Client: The target is a GRAM domain-containing protein from Nitrososphaerota: MISLKNGEKITKSFDAKSKLGNGILYITNLGIVFEAKMKGLILELPFTILRTFEAKKKNILLLSWDEPDKSQRFSLECKVEHAKAVENEIQLANQEFASKTSDF

The starting binder is a nanobody: EVQLVESGGGLVQPGGSLRLSCAASGFTISRWPMSWVRQAPGKGLEWIGRIFPFGRTDYNPSLKSLVTISRDNSKNTLYLQMNSLRAEDTATYYCARLEILTLEPEYWGQGTTVTVSS

Modelled complex:
Amino acid sequence: MISLKNGEKITKSFDAKSKLGNGILYITNLGIVFEAKMKGLILELPFTILRTFEAKKKNILLLSWDEPDKSQRFSLECKVEHAKAVENEIQLANQEFASKTSDF
Amino acid sequence: EVQLVESGGGLVQPGGSLRLSCAASGFTISRWPMSWVRQAPGKGLEWIGRIFPFGRTDYNPSLKSLVTISRDNSKNTLYLQMNSLRAEDTATYYCARLEILTLEPEYWGQGTTVTVSS
Repeated sequence: MISLKNGEKITKSFDAKSKLGNGILYITNLGIVFEAKMKGLILELPFTILRTFEAKKKNILLLSWDEPDKSQRFSLECKVEHAKAVENEIQLANQEFASKTSDF
Repeated sequence: EVQLVESGGGLVQPGGSLRLSCAASGFTISRWPMSWVRQAPGKGLEWIGRIFPFGRTDYNPSLKSLVTISRDNSKNTLYLQMNSLRAEDTATYYCARLEILTLEPEYWGQGTTVTVSS
């Protein structure tokens, strides 16, 4: 399990596979984290940089994000058992994040 | 030029605490995974822990209760807080910048020496 940052809570986690390796996709109150099991590689996608999260097929979730200082969009396909369910959970966490960072 | 300069080492009593610093130049510390590693006299390298670009940390399980890695992005500086120091913590402490995907050290500092002795 990934270590938690201050104020961070994991809401859901799913087994996932990607070009970065096999691992776990975590949905938190702050964003999405993919941990590759073999090396402990961490790809963290805060909701502030996450742009799309879309079930492409039954078992394929597409994630895309912008790097703040490169003006470039990156993407990653994750194989997950139920991609639409994962998409829905990300949407819920993203909406809750947005409600807490708005002016009111 | 990428440079890493450790500081804050010295002589401490058993049970004491110490904070080491790693001043980075030539790159932005918050964009790279960084690590602390130590080498006790006559021994090999021992990994302490690492911090990822968005602040997540990962520690050697045997040291997790004794150490904390943090950073100050405005000073471009990485820190290692060590508590409850014992004689076996006597070592040269290094910081390193890791390659983003392999997590292998690419750049090392010269080290700072900590001696725990009564």

How does it sit on the target?

Consultant: It has no reliable pose, so its contacts can't be assigned. All structures and outcomes here are computed predictions, not measurements. Numbering is sequential along each chain and follows no antibody scheme. Each variant is compared with the reference, the best design up to that point.

Client: Take R56L in the binder's CDR2, where the arginine has no known partners. Is predicted binding tighter or looser?

Consultant: Looser, so R56 stays. Leucine gives up the positive charge, but neither design is placed with confidence, and contacts can't explain the difference.

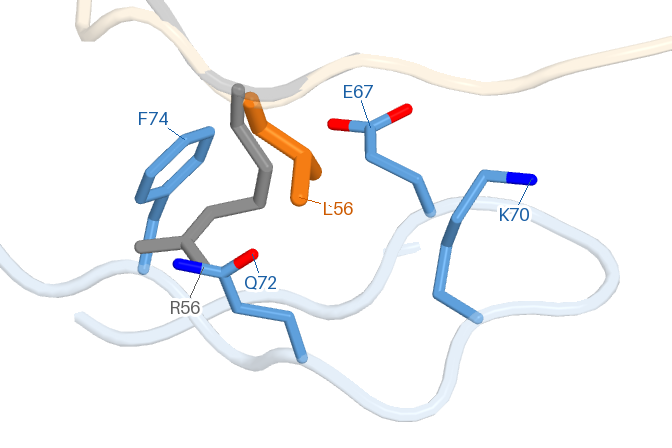
R56L is shown on overlaid designs, with the old side chain gray, the new one orange, and target E67, K70, Q72 and F74 blue. In every panel, a dashed line is a polar contact in that particular model; only those that persist from model to model count as bonds in the text.

Client: Is R56T, a small polar residue at the same position, expected to enhance affinity or reduce it?

Consultant: It is expected to reduce it. The pose remains uncertain, leaving no structural explanation, and the starting design is still the reference.

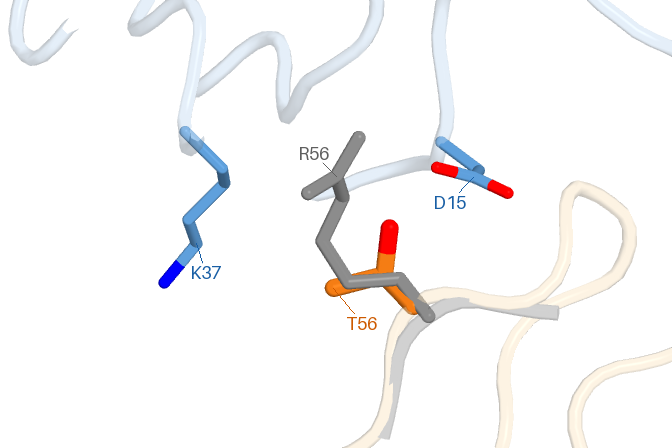
R56T is shown on overlaid designs with target D15 and K37.

Client: L103M replaces a CDR3 leucine whose contacts are also unknown. Is predicted binding better, or not?

Consultant: Better, yes, and this becomes the reference. The binder now takes a definite pose, with M103 against target L41. The flexible, unbranched methionine may fit this strand more easily than leucine.

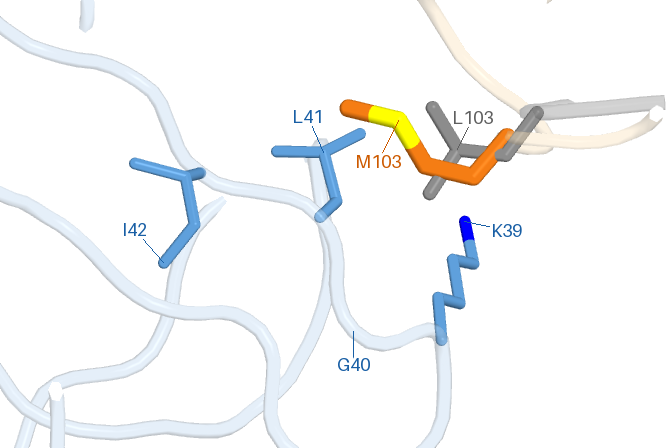
L103M is shown with target K39, G40, L41 and I42.

Client: In CDR2, F54 lies against target E44, P46 and I49, and its backbone hydrogen-bonds to target K5. Does F54L bind more tightly or more loosely?

Consultant: More loosely, by prediction, so F54 stays. The pose shifts, and leucine meets target L30, E44 and P46, with a backbone hydrogen bond to E44. Binder W32, F52 and P53 gain contacts, while binder T57 loses its backbone bond to target S3. The aromatic ring probably fills this patch better.

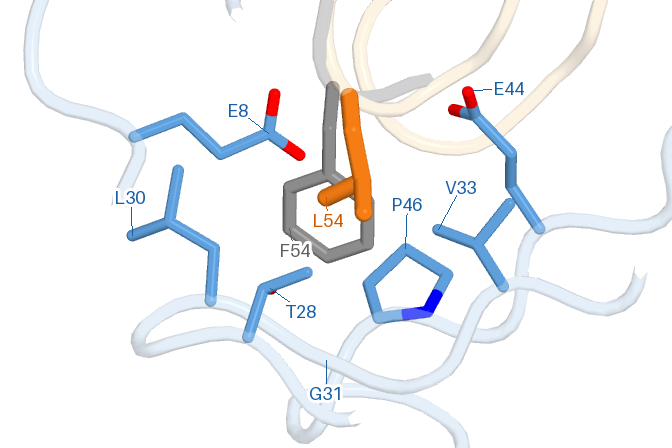
F54L is shown on overlaid designs with target L30, V33, E44 and P46.

Client: Binder R56 now forms salt bridges with target E8 and E44, hydrogen-bonds to the target's S3 backbone, and rests against its like-charged K5. Is R56H expected to enhance or reduce affinity?

Consultant: It is expected to reduce it greatly, and no dependable pose remains. Histidine is shorter and mostly neutral, so it probably can't replace arginine's pairing with those acids. R56 is kept.

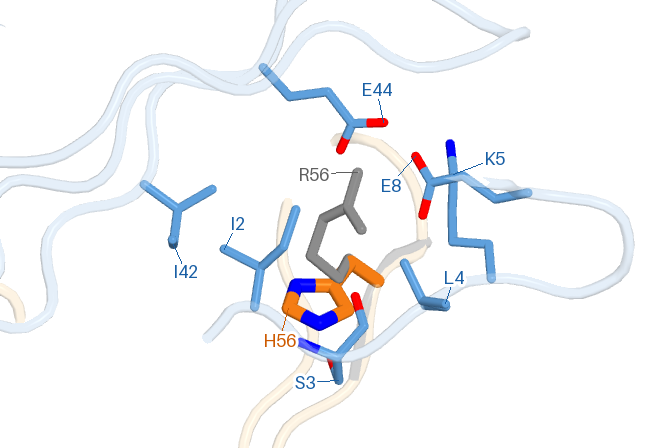
R56H is shown on overlaid designs with target S3, K5, E8 and E44.

Client: Binder M103 rests on target L41. Is binding better after M103D?

Consultant: No, it's predicted to be worse, so M103 stays. The binder's placement becomes uncertain. A charged carboxylate is probably costly to pull out of water beside a leucine.

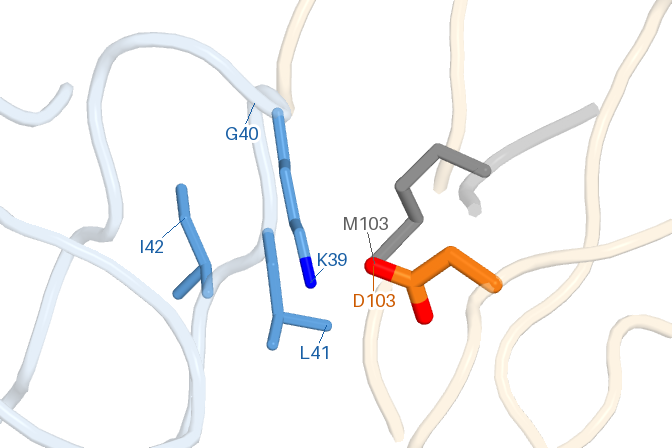
M103D is shown with target K39, G40, L41 and I42.

Client: M103S puts serine at that same contact with target L41. Tighter or looser?

Consultant: Looser in the prediction, and the reference holds. Serine only grazes L41 and seems too short for this position. New packing of binder R56 against target I42 and E44 doesn't compensate.

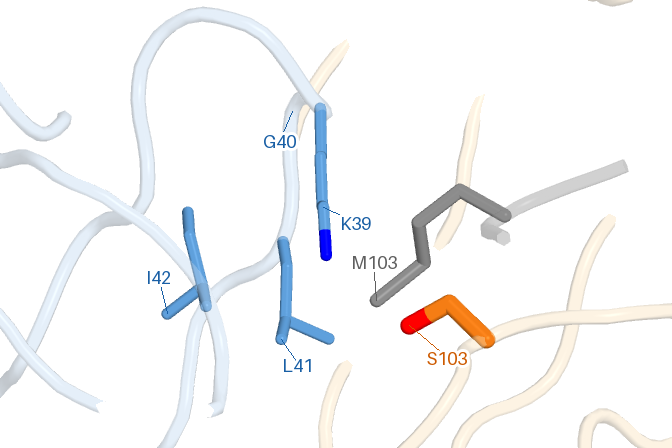
M103S is shown with target K39, G40, L41 and I42.

Client: D58, in CDR2, only brushes target S3. Should D58H enhance affinity or reduce it?

Consultant: It is expected to reduce it sharply, so D58 stays. The variant has no trustworthy pose. Such a faint original contact doesn't explain so large a loss.

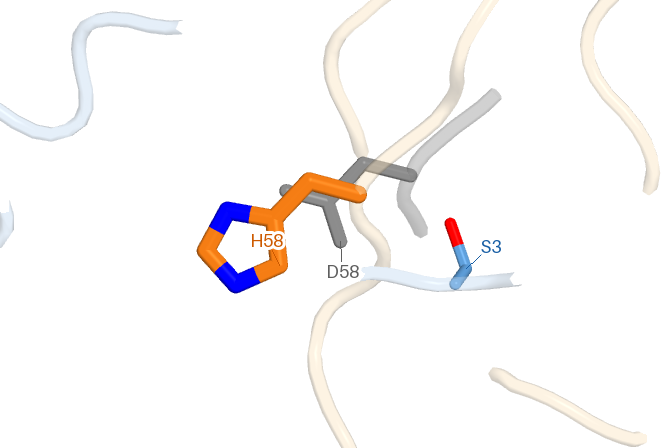
D58H is shown with target S3.

Client: R50, also in CDR2, hydrogen-bonds to the backbone of target G40. Is binding better after R50Y, or not?

Consultant: It's predicted to be far worse, and R50 stays. The pose is no longer well defined. Tyrosine's rigid ring probably can't bring a hydrogen-bond donor to the spot that arginine reaches.

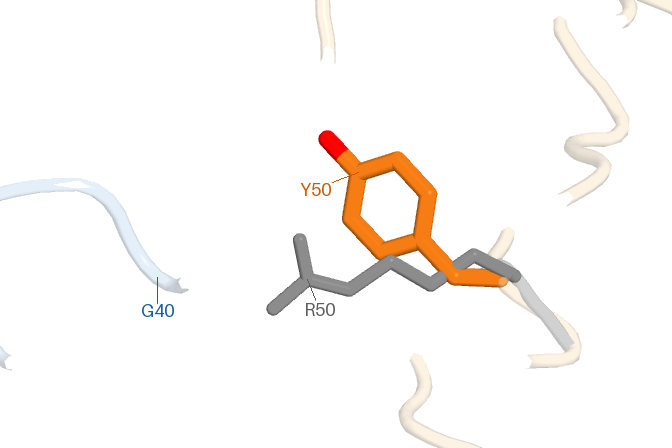
R50Y is shown on overlaid designs with target G40.

Client: P53 in CDR2 makes no lasting contact with the target. Does P53I bind more tightly or more loosely?

Consultant: More tightly, as modelled, and it joins M103 in the new reference. Isoleucine lies against target E44 and P46, and its backbone hydrogen-bonds to E44. Proline lacks a backbone NH, so freeing that group may help, along with the added packing.

The pose also shifts. Binder W32 gains target P68, binder F52 gains target E44, and binder F54 gains target L30 while giving up K5 and I49. The charge of binder R56 also moves away from that of target K5, so the benefit may be spread across the interface.

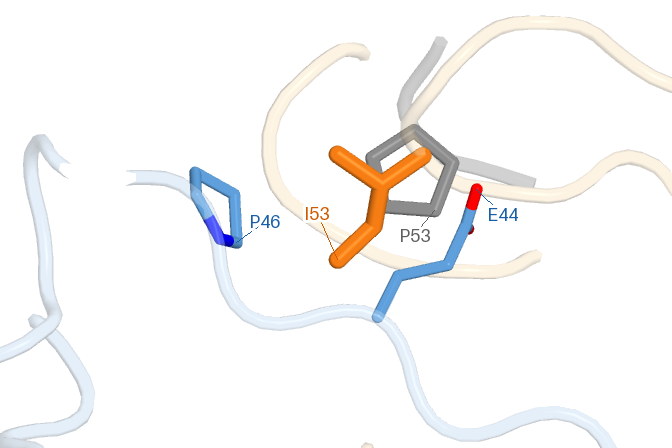
P53I is shown on overlaid designs with target E44 and P46.

Client: Binder F54 now sits among target E8, L30, V33, E44 and P46, with a backbone hydrogen bond to E44. Is F54Y expected to be enhancing or reducing?

Consultant: Strongly reducing is the prediction, so F54 stays. The binder can no longer be placed reliably. Tyrosine adds only a hydroxyl, which suggests that this partly hydrophobic pocket lacks either the room or a suitable partner for it.

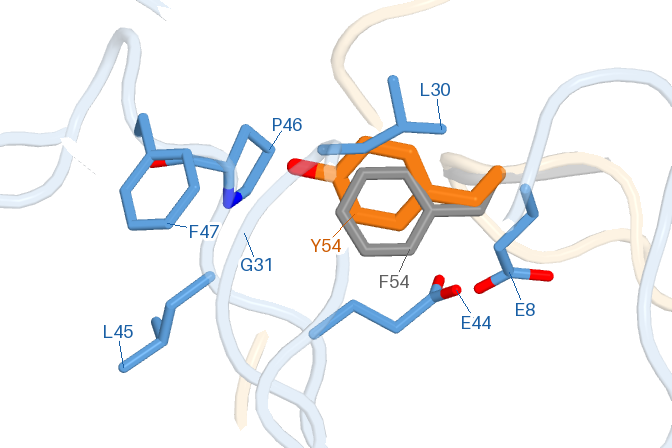
F54Y is shown on overlaid designs with target E8, L30, E44 and P46.

Client: Binder M103 still leans on target L41. Is binding better after M103N, or not?

Consultant: Far better by prediction, and the reference now carries I53 and N103. Asparagine keeps the L41 contact and adds a hydrogen bond to the backbone of target I42. Its neutral amide probably suits an exposed strand backbone, reaching further than serine without aspartate's charge. The gain comes even though binder R56 loses its packing on target K5 and its salt bridge to target E44.

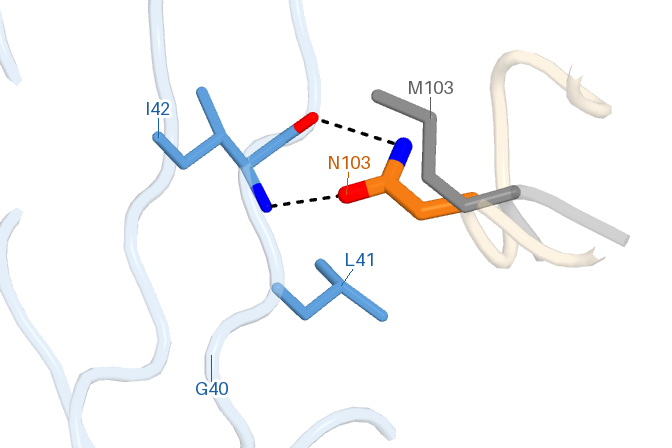
M103N is shown with target G40, L41 and I42.

Client: G55 in CDR2 just skims target K5 and N6. Is G55A tighter or looser?

Consultant: Neither; it is predicted to bind about as well, and G55 stays. Alanine rests against target N6, while binder W32 loses contact with target D69. The methyl seems tolerated, and the two changes may offset each other.

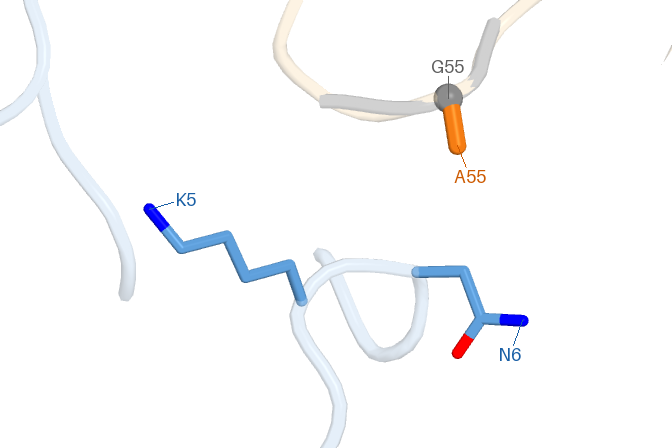
G55A is shown with target K5 and N6.

Client: W32 in CDR1 lies across the target loop at E67, P68 and D69. Is W32E expected to raise or lower affinity?

Consultant: It is expected to lower it a great deal, so W32 stays. Glutamate loses that packing and sits near the like charge of target D69, and binder R31 loses target P68. Lost surface and repulsion probably both count, despite binder R56 regaining its salt bridge to target E44.

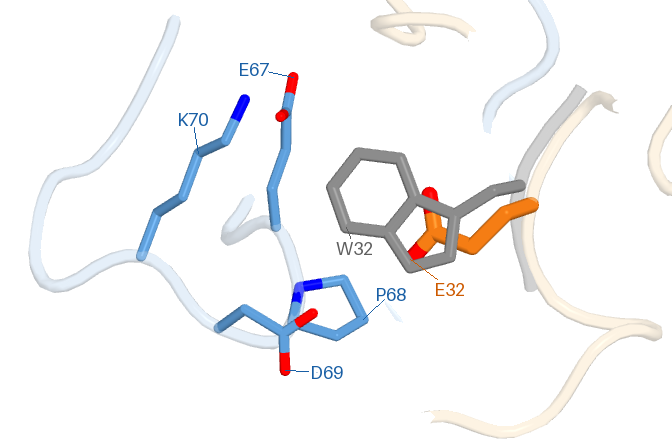
W32E is shown with target E67, P68, D69 and K70.

Client: Binder I53 touches target E44 and P46, with its backbone bonded to E44. Does I53F improve binding?

Consultant: No, predicted binding is far worse, and I53 stays. Phenylalanine keeps the same contacts, but neighboring binder F54 loses target V33. Binder R56 regains its bridge to target E44, and binder R97 moves away from like-charged target K70, both of which look favorable. The contacts explain this poorly, though the larger ring may unseat F54.

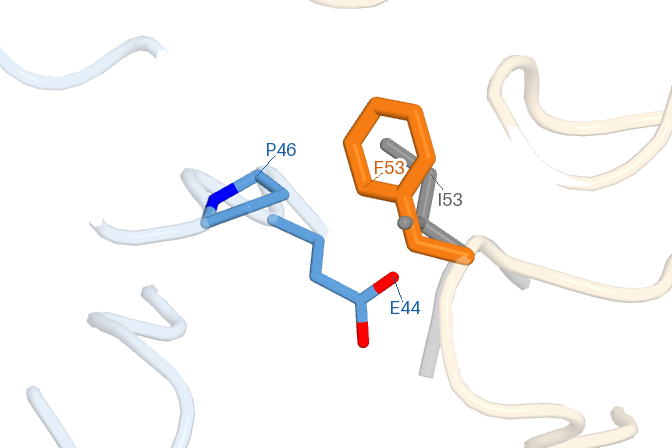
I53F is shown with target E44 and P46.

Client: Binder D58 has no persistent target contact in this reference. Is D58Y tighter or looser?

Consultant: Neither; modelled binding is about the same, so D58 stays. Tyrosine reaches target I42 without a clear benefit. The aspartate therefore seems dispensable here, although histidine fares badly in the earlier reference.

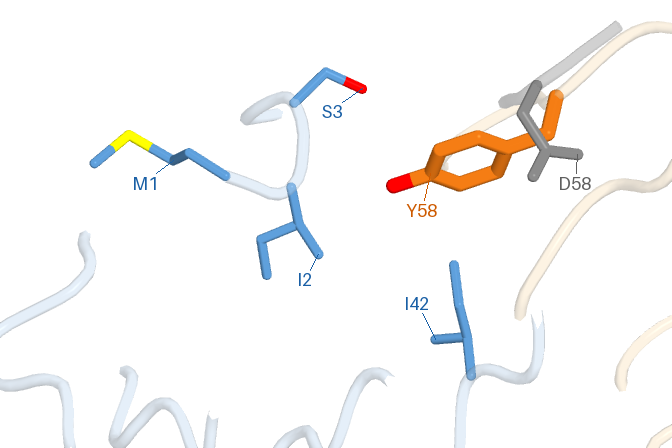
D58Y is shown with target M1, I2, S3 and I42.

Client: Binder N103 contacts target L41 and hydrogen-bonds to the target's I42 backbone. Is N103L, which restores the starting residue, expected to enhance or reduce affinity?

Consultant: It is expected to reduce it greatly, and N103 stays. Leucine still touches L41, but its side chain can't form the hydrogen bond. Binder F54 loses target E8, while binder R56 recovers target K5 and E44. This supports the idea that the bond to the strand matters more than hydrophobic contact alone.

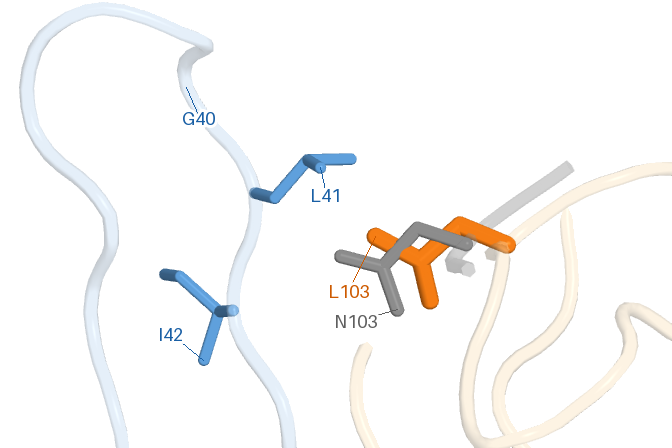
N103L is shown with target G40, L41 and I42.

Client: T57 in CDR2 makes only glancing contact with target K5. Is binding better after T57A, or not?

Consultant: Not better; it is predicted to be essentially unchanged, and T57 stays. Alanine has no consistent target contact, so the threonine side chain probably contributes little.

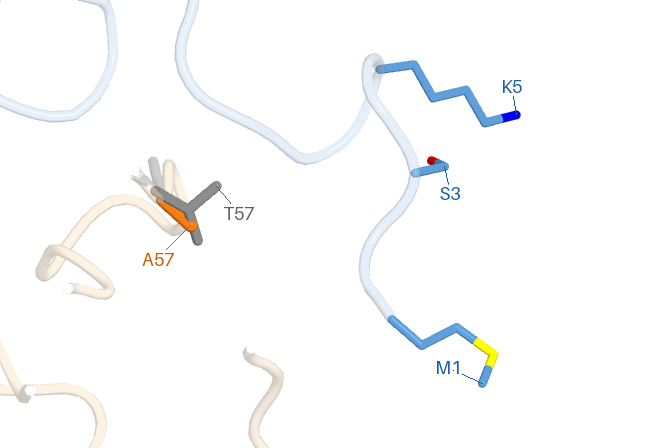
T57A is shown with target M1, S3 and K5.

Client: Which design ranks best overall?

Consultant: The one carrying the substitutions P53I and L103N relative to the start: EVQLVESGGGLVQPGGSLRLSCAASGFTISRWPMSWVRQAPGKGLEWIGRIFIFGRTDYNPSLKSLVTISRDNSKNTLYLQMNSLRAEDTATYYCARLEILTNEPEYWGQGTTVTVSS

It is predicted to bind far better than the starting design, and its interface is modelled with confidence.

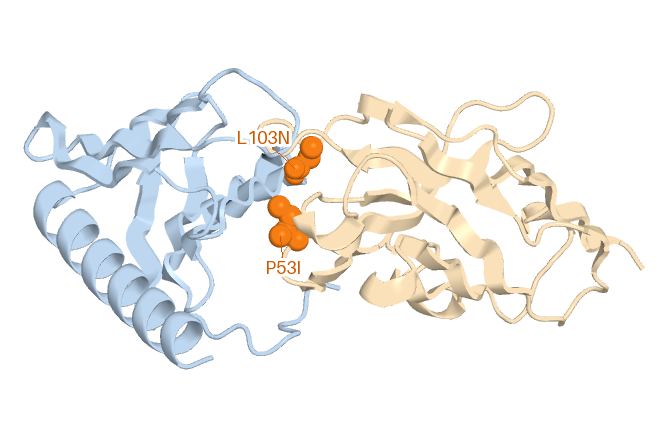
The whole final complex is shown with the target pale blue, the binder pale orange, and the side chains changed by P53I and L103N as orange spheres.

Client: What does this target want from a binder?

Consultant: The predictions favor hydrogen bonds and closely fitted packing along the target strand from L41 to P46. At binder position 103, they favor a neutral amide that touches target L41 and bonds to the I42 backbone. At binder 53, they favor isoleucine, a moderate-sized hydrophobic residue with a free backbone NH. At binder 54, they favor a plain phenyl ring against target L30, V33 and P46.

Around that core, they favor arginines at binder 50 and 56, reaching the target's G40 backbone and E8 respectively, and a broad aromatic at binder 32 against the target's E67 to D69 loop. Binder L101 also meets target L20, L43 and W65, and binder R97 and E106 pair with target D69 and K70, though no variant tests those positions.

In the binder, the predictions disfavor acids at 32 or 103, leucine or serine at 103, proline or phenylalanine at 53, leucine or tyrosine at 54, and every tested replacement of R50 or R56. Histidine at 58 also fares poorly. Alanine at 55 or 57 and tyrosine at 58 are tolerated without gain, so an added contact alone is no reason to expect tighter binding.